The starting design was a helical minibinder of 74 residues that laid its first two helices against a largely helical face of the hydrogenase maturation factor HypA from Gammaproteobacteria.

Target sequence: MHELSVVRALLTRLKPYQHREIRRITVEVGTMSCVDGERLQFCFDMVKEEAGLSGAELVIQVVPARAECRHCGRHFTPDKAGDACPCSSHDYTLTSGRQLLLTEIGFG

Starting binder sequence: MSPDERLAARFARVYEENRDFIRRLGPEGLAAVLRDFEAIGRRHAREHYGDPRGENVPEPFREAMARVREIAAQ

Here is the predicted structure of the unmutated complex.
């Protein structure tokens, strides 16, 4: 359901551009965004023809998270929920990795 | 080709394009995908078949849901 709602919001964002032939839609998905990129792709594929986007490809760019440890001050990349800093602390702040952004529309 | 045959052909492409994703789903992931598919089918029925409550999932969508379950079980 969450991914389908994201697709519907994306379709609303695309409507002003559909007077041109949209061929590619690029979305950045942070690894900590709570959005599954593969499920987002599946939902888009399911609805794209009814939305008038049958020729469009959804391109998902997964963006790795970055964190700053409050214990040791290191910057590191947690790969999944529950990962610790190399110093073994879980006390860190994400500096990126939560984004869900439409970054590019490619036309034919 | 009938409207239902066109939908079936479209869904065949969707299954093939997403086969590896579907095979990797766990039980909760499969349930979530099938809920989304059903919601799309009910919306389609409201908009195109005069089913204002969306109580009926059109046959091509029901067939697609069955195929997704089959792929997930492989």
């Amino acid at each position: 359901m969450h991914e389908l709602s994201v697709v519907r919001a994306l379709l609303t964002r695309l409507k002003p551009y559909q007077h041109r032939e949209i061929r590619r839609i690029t979305v950045e998905v942070g690894t900590m965004s709570c959005v599954d990129g593969e499920r987002l792709q599946f939902c888009f594929d399911m609805v794209k023809e009814e939305a008038g986007l049958s020729g469009a490809e959804l391109v998902i760019q997964v963006v790795p998270a970055r964190a700053e440890c409050r214990h040791c001050g290191r910057h590191f990349t947690p790969d999944k929920a529950g990962d610790a800093c190399p110093c073994s602390s879980h006390d860190y702040t994400l500096t990126s990795g939560r984004q869900l952004l439409l970054t590019e529309i490619g036309f034919g | 080709m009938s409207p239902d045959e066109r939908l079936a052909a479209r869904f065949a492409r969707v299954y093939e394009e997403n086969r590896d994703f579907i095979r990797r789903l766990g039980p909760e992931g499969l349930a979530a995908v099938l809920r989304d598919f059903e919601a799309i089918g009910r919306r389609h029925a409201r908009e195109h078949y005069g089913d204002p409550r969306g109580e009926n999932v059109p046959e091509p969508f029901r067939e697609a849901m069955a195929r997704v379950r089959e792929i997930a079980a492989q």

The binder's Val14, Phe21, Ile22, Val33, Phe37 and Ile40 covered a hydrophobic patch centred on the target's Phe42 and Met46. Around it, binder Arg10 and Arg13 formed salt bridges with target Glu49, binder Arg24 with target Glu38, and binder Asp36 with target Arg39. All structures and binding changes described here were computed, not measured.

The binder bearing F21Y was predicted to underperform the starting design. In helix 1, Phe21 had rested against the target's Glu38, Arg39 and Phe42. Tyrosine adds a hydroxyl that needs room and a hydrogen-bonding partner, which this site may not offer, but its position could not be modelled reliably, so the cause remained uncertain.

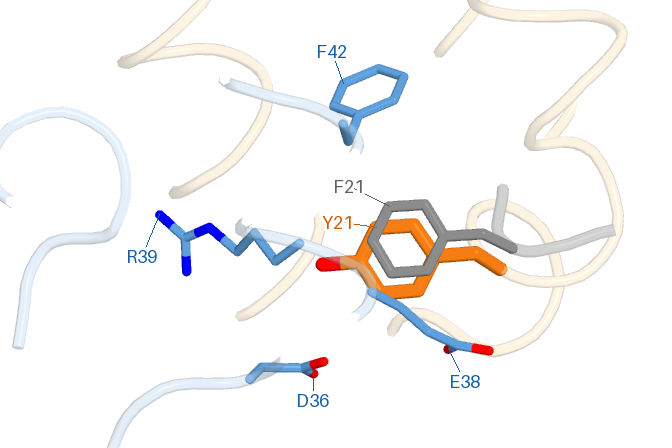
F21Y is shown with the old side chain in gray, the new one in orange, and target Asp36, Glu38, Arg39 and Phe42 in blue. Here and below, any dashes link polar atoms that lie close in one sampled model; only those that persist from model to model count as bonds in the text.

Next to the starting design, the N18H variant was predicted to bind far better, and it became the best design so far. Asn18, in helix 1, had touched target Phe42 and hydrogen-bonded to target Asp45. Histidine kept both contacts and also reached target Gln41, suggesting that its ring filled the site more fully while still serving as a polar partner. Elsewhere, binder Arg10 traded its salt bridge with target Glu49 for contact with Glu50, and binder Ile40 lost touch with target Met46.

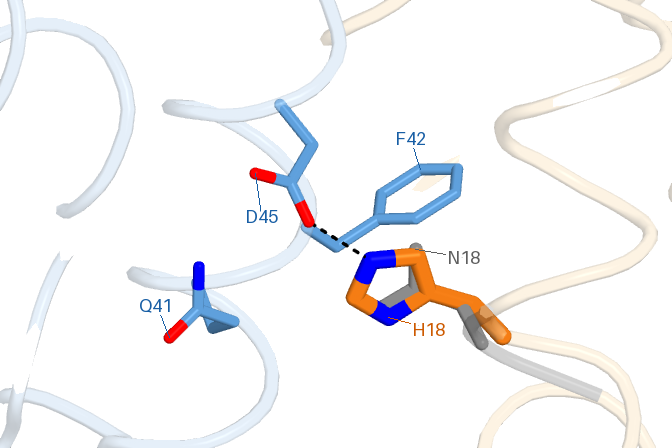
N18H is shown with target Gln41, Phe42 and Asp45.

For E17R, the computed verdict was a gain, and the edit was carried forward with N18H. Glu17, in helix 1, had held a negative charge near the target's Asp45. Arginine formed salt bridges with target Asp45 and Glu57, although it approached the positive Lys48 beside them. Relief of the repulsion between the two acids was a likely source of the gain.

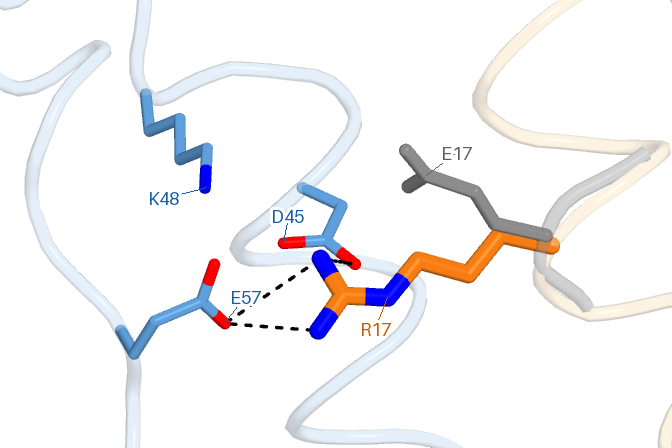
E17R is shown with target Asp45, Lys48 and Glu57.

Following M1Q, the binder was expected to bind about as strongly as before, and the edit was not kept. Neither residue made lasting contact with the target from the binder's N-terminal loop.

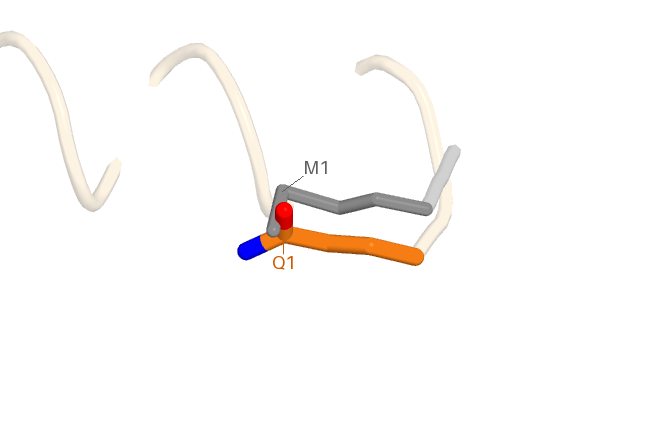
M1Q is shown with no target residue near enough to draw.

The binder bearing F21R fell far below the best design so far in predicted binding, so Phe21 stayed. The edit removed the ring lying against target Glu38, Arg39 and Phe42, and the arginine could not be placed with confidence. A flexible, charged chain was probably a poor substitute for that flat, nonpolar surface.

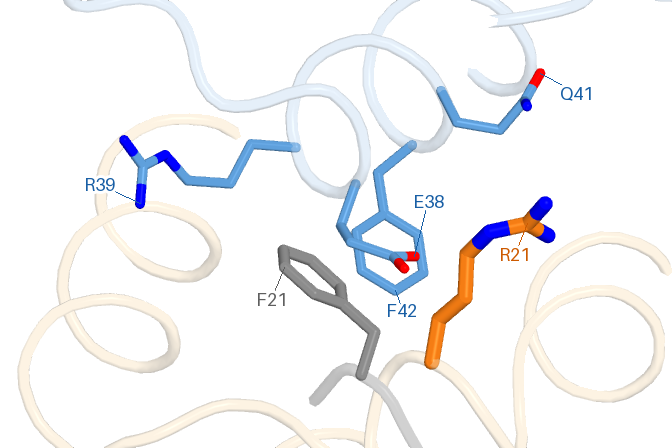
F21R is shown with target Glu38, Arg39, Gln41 and Phe42.

Next to the best design so far, the R17K variant was modelled as binding about equally well, and Arg17 remained. Lysine lay against target Asp45 and preserved that salt bridge, but had neither arginine's bridge to target Glu57 nor its closeness to target Lys48. Those differences may have cancelled, or both may have mattered little.

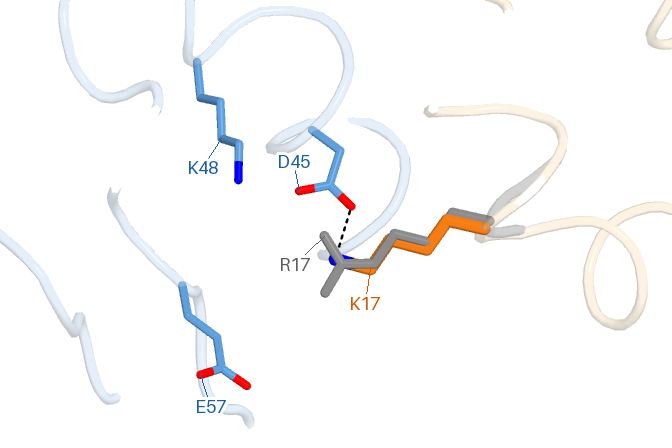
R17K is shown with target Asp45, Lys48 and Glu57.

The verdict on F37I was a predicted gain, making E17R/N18H/F37I the best design so far. From helix 2, isoleucine contacted the target's Phe42 and Met46 just as phenylalanine had, while the backbone of binder Ala32 lost a hydrogen bond to target Arg39. These contacts did not explain the improvement, though the smaller, branched side chain may have fitted the patch more comfortably.

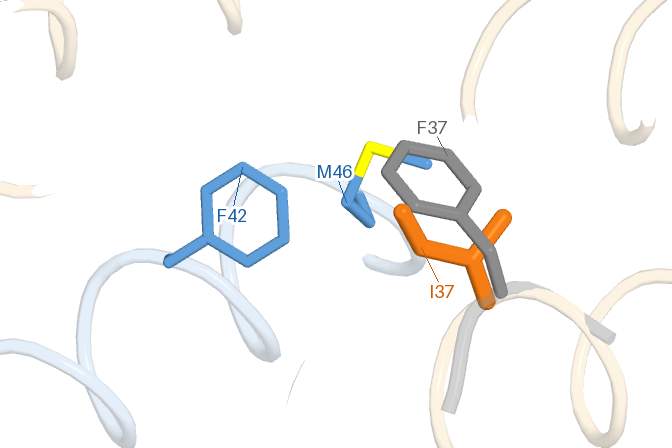
F37I is shown with target Phe42 and Met46.

Following I37P, the binder was predicted to bind far more weakly, and Ile37 was retained. Proline still touched target Met46 but no longer reached Phe42. Along the same helix, the binder's Asp36, Arg43 and His44 lost interactions with the target's Cys43, Arg8 and Glu50, respectively, although binder Arg17 in helix 1 gained packing against target Asp45. Proline lacks the backbone amide hydrogen that a helix relies on, so the spread of losses suggested a distorted helix 2.

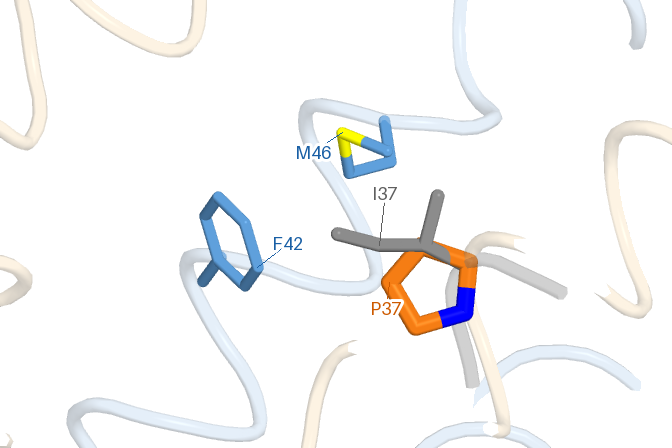
I37P is shown with target Phe42 and Met46.

The binder bearing F21D underperformed the best design so far in the prediction and was set aside. Of phenylalanine's target partners, aspartate kept only Glu38, whose negative charge it shared. Binder Leu25 gained contact with target Arg39, but binder Arg17 lost its bridge to target Glu57, and binder Asp36 came near another acid, target Glu3. Lost packing and added repulsion plausibly both contributed.

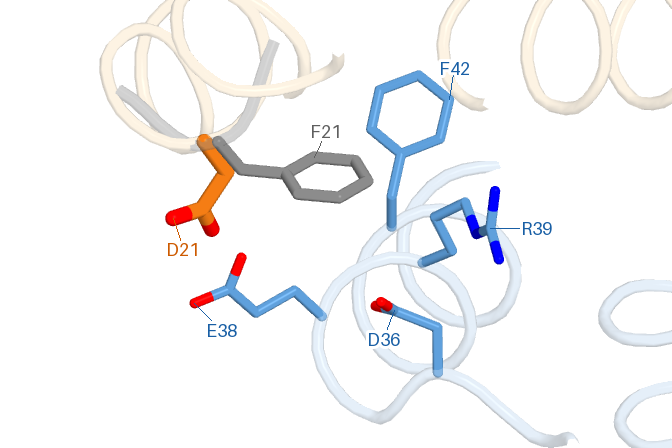
F21D is shown with target Asp36, Glu38, Arg39 and Phe42.

Next to the best design so far, the F21R variant, this time made with Ile37 present, was predicted to bind far worse and was dropped. Arginine lay against target Glu38 without forming a salt bridge, and the ring's contacts with target Arg39 and Phe42 were gone. As with F21D, binder Leu25 met target Arg39 and binder Asp36 neared target Glu3. Since neither charge served at position 21, the site appeared to depend on nonpolar packing.

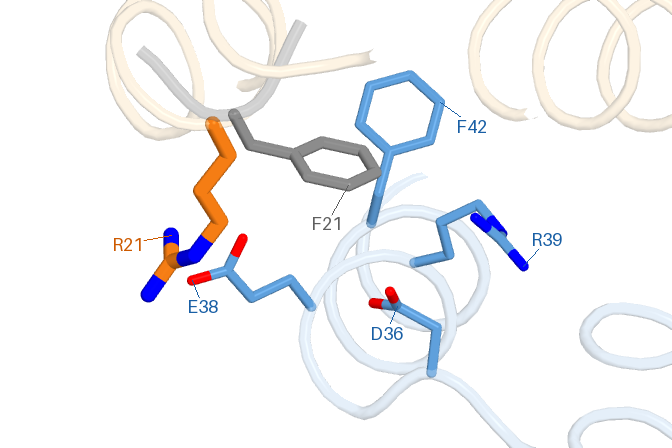
F21R is shown with target Asp36, Glu38, Arg39 and Phe42.

For R24H, the computed verdict was neutral, and Arg24 stayed. Its salt bridge from helix 1 to target Glu38 disappeared, and histidine found no stable contact in its place. Salt bridges at the edge of an interface often contribute little because water competes for both charges, which may have been the case here.

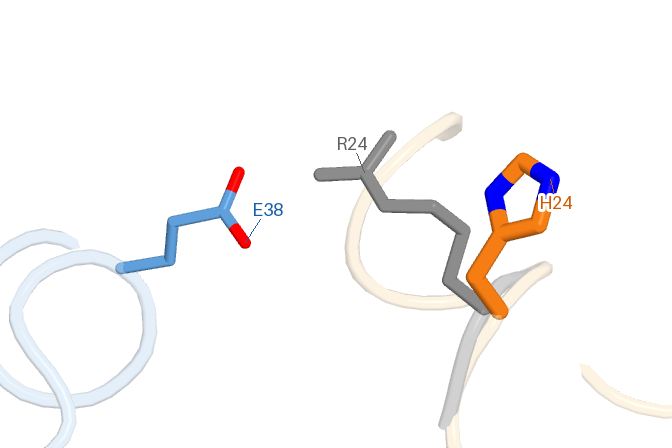
R24H is shown with target Glu38.

Following R17H, predicted binding was about as strong as before, and Arg17 was kept. Histidine only grazed target Asp45 and made neither of arginine's salt bridges. With arginine, lysine and histidine all faring alike, the earlier gain at this position probably owed more to removing glutamate than to forming new ion pairs.

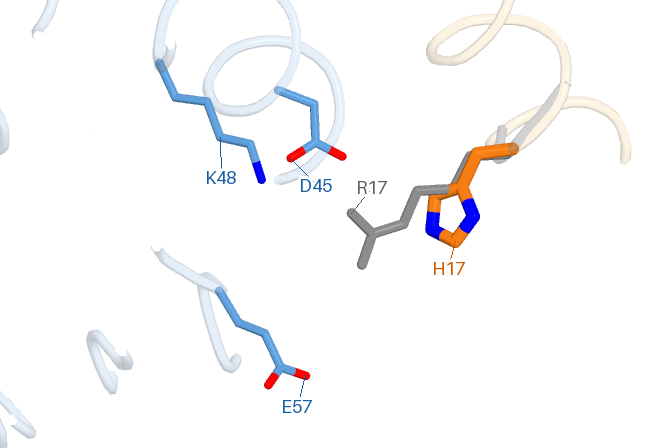
R17H is shown with target Asp45, Lys48 and Glu57.

The binder bearing R43K was predicted to perform like the best design so far, which stayed unchanged. Both side chains leaned from helix 2 onto the target's Arg8, so the edit preserved the contact along with the pairing of two positive charges.

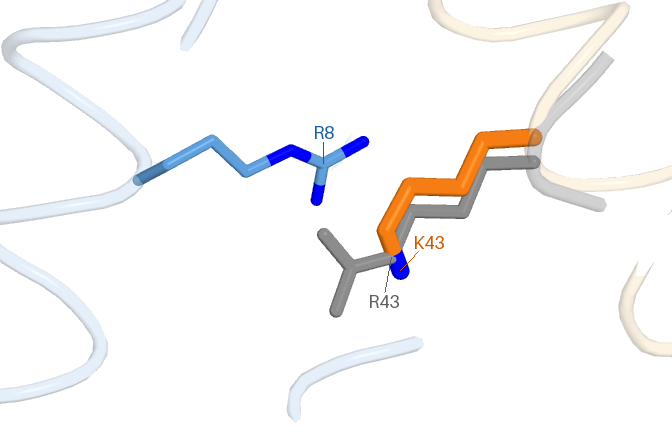
R43K is shown with target Arg8.

Next to the best design so far, the A39L variant was expected to bind about equally well and was not adopted. Ala39, in helix 2, had scarcely reached target Leu4, whereas leucine settled against it. The added hydrophobic contact brought no evident benefit, perhaps because it lay away from the central patch.

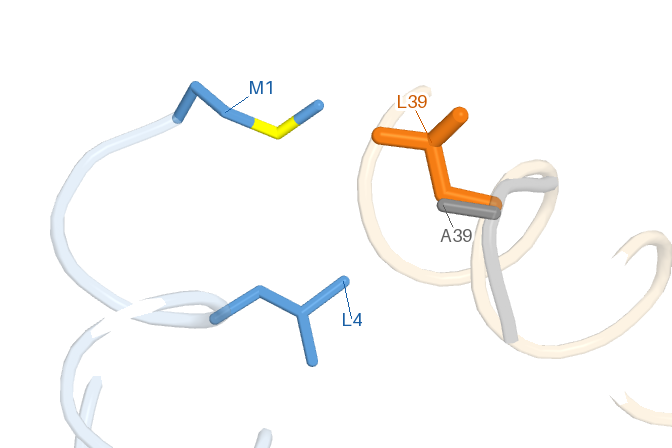
A39L is shown with target Met1 and Leu4.

The modelled verdict on A64S was neutral, and Ala64 remained. From helix 3, alanine and serine each only brushed target Met46, presumably too lightly for the hydroxyl to matter.

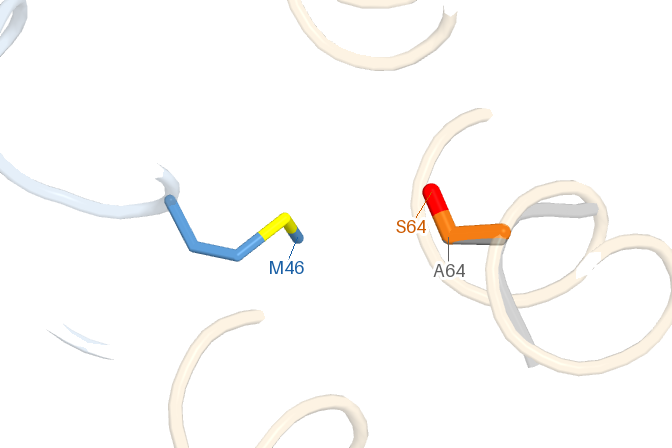
A64S is shown with target Met46.

Following H48Y, the binder was predicted to hold the target about as strongly as before, so His48 stayed. Tyrosine made only glancing contact with target Glu50, and the hydrogen bonds to that residue from both His48 and His44 of binder helix 2 were lost. Binder Arg10 gained a salt bridge to the same glutamate, which may have compensated.

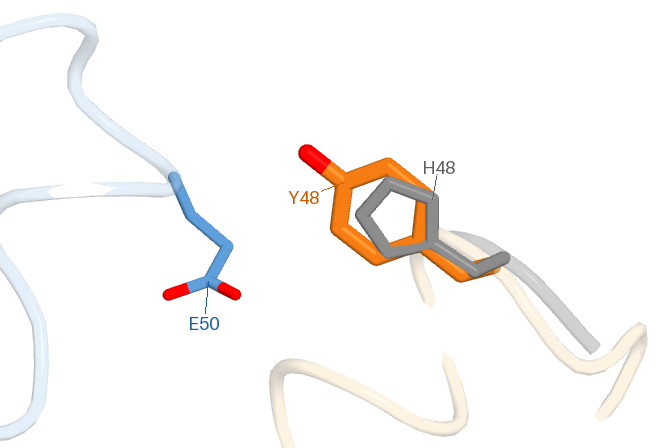
H48Y is shown with target Glu50.

The best design overall carried E17R/N18H/F37I. It was predicted to bind far better than the starting design, and its interface was modelled with confidence.

Final binder sequence: MSPDERLAARFARVYERHRDFIRRLGPEGLAAVLRDIEAIGRRHAREHYGDPRGENVPEPFREAMARVREIAAQ

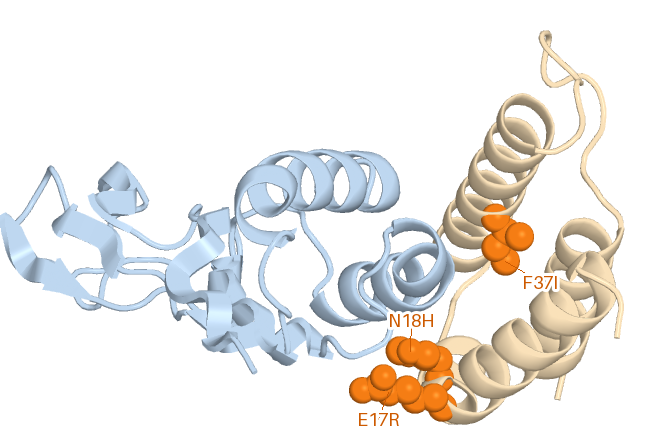
The whole final complex is shown with the target in pale blue, the binder in pale orange, and the side chains changed by E17R/N18H/F37I as orange spheres.

Taken together, the predictions favored a binder that covered the target's Phe42 and Met46 with well-fitted nonpolar side chains, supplied here by Phe11, Val14, Phe21, Val33 and Ile37. Binder position 21 preferred phenylalanine to every replacement tried, and position 37 preferred isoleucine to the larger ring. Beside target Asp45, they favored histidine at binder position 18, where it could both pack and hydrogen-bond, and a non-acidic residue such as arginine, lysine or histidine at 17. Binder positions 1, 24, 39, 43, 48 and 64 tolerated the edits tried without benefiting from them. The choices to avoid in the binder, by these predictions, were glutamate at 17, tyrosine or a charged side chain at 21, and proline at 37 in the middle of helix 2.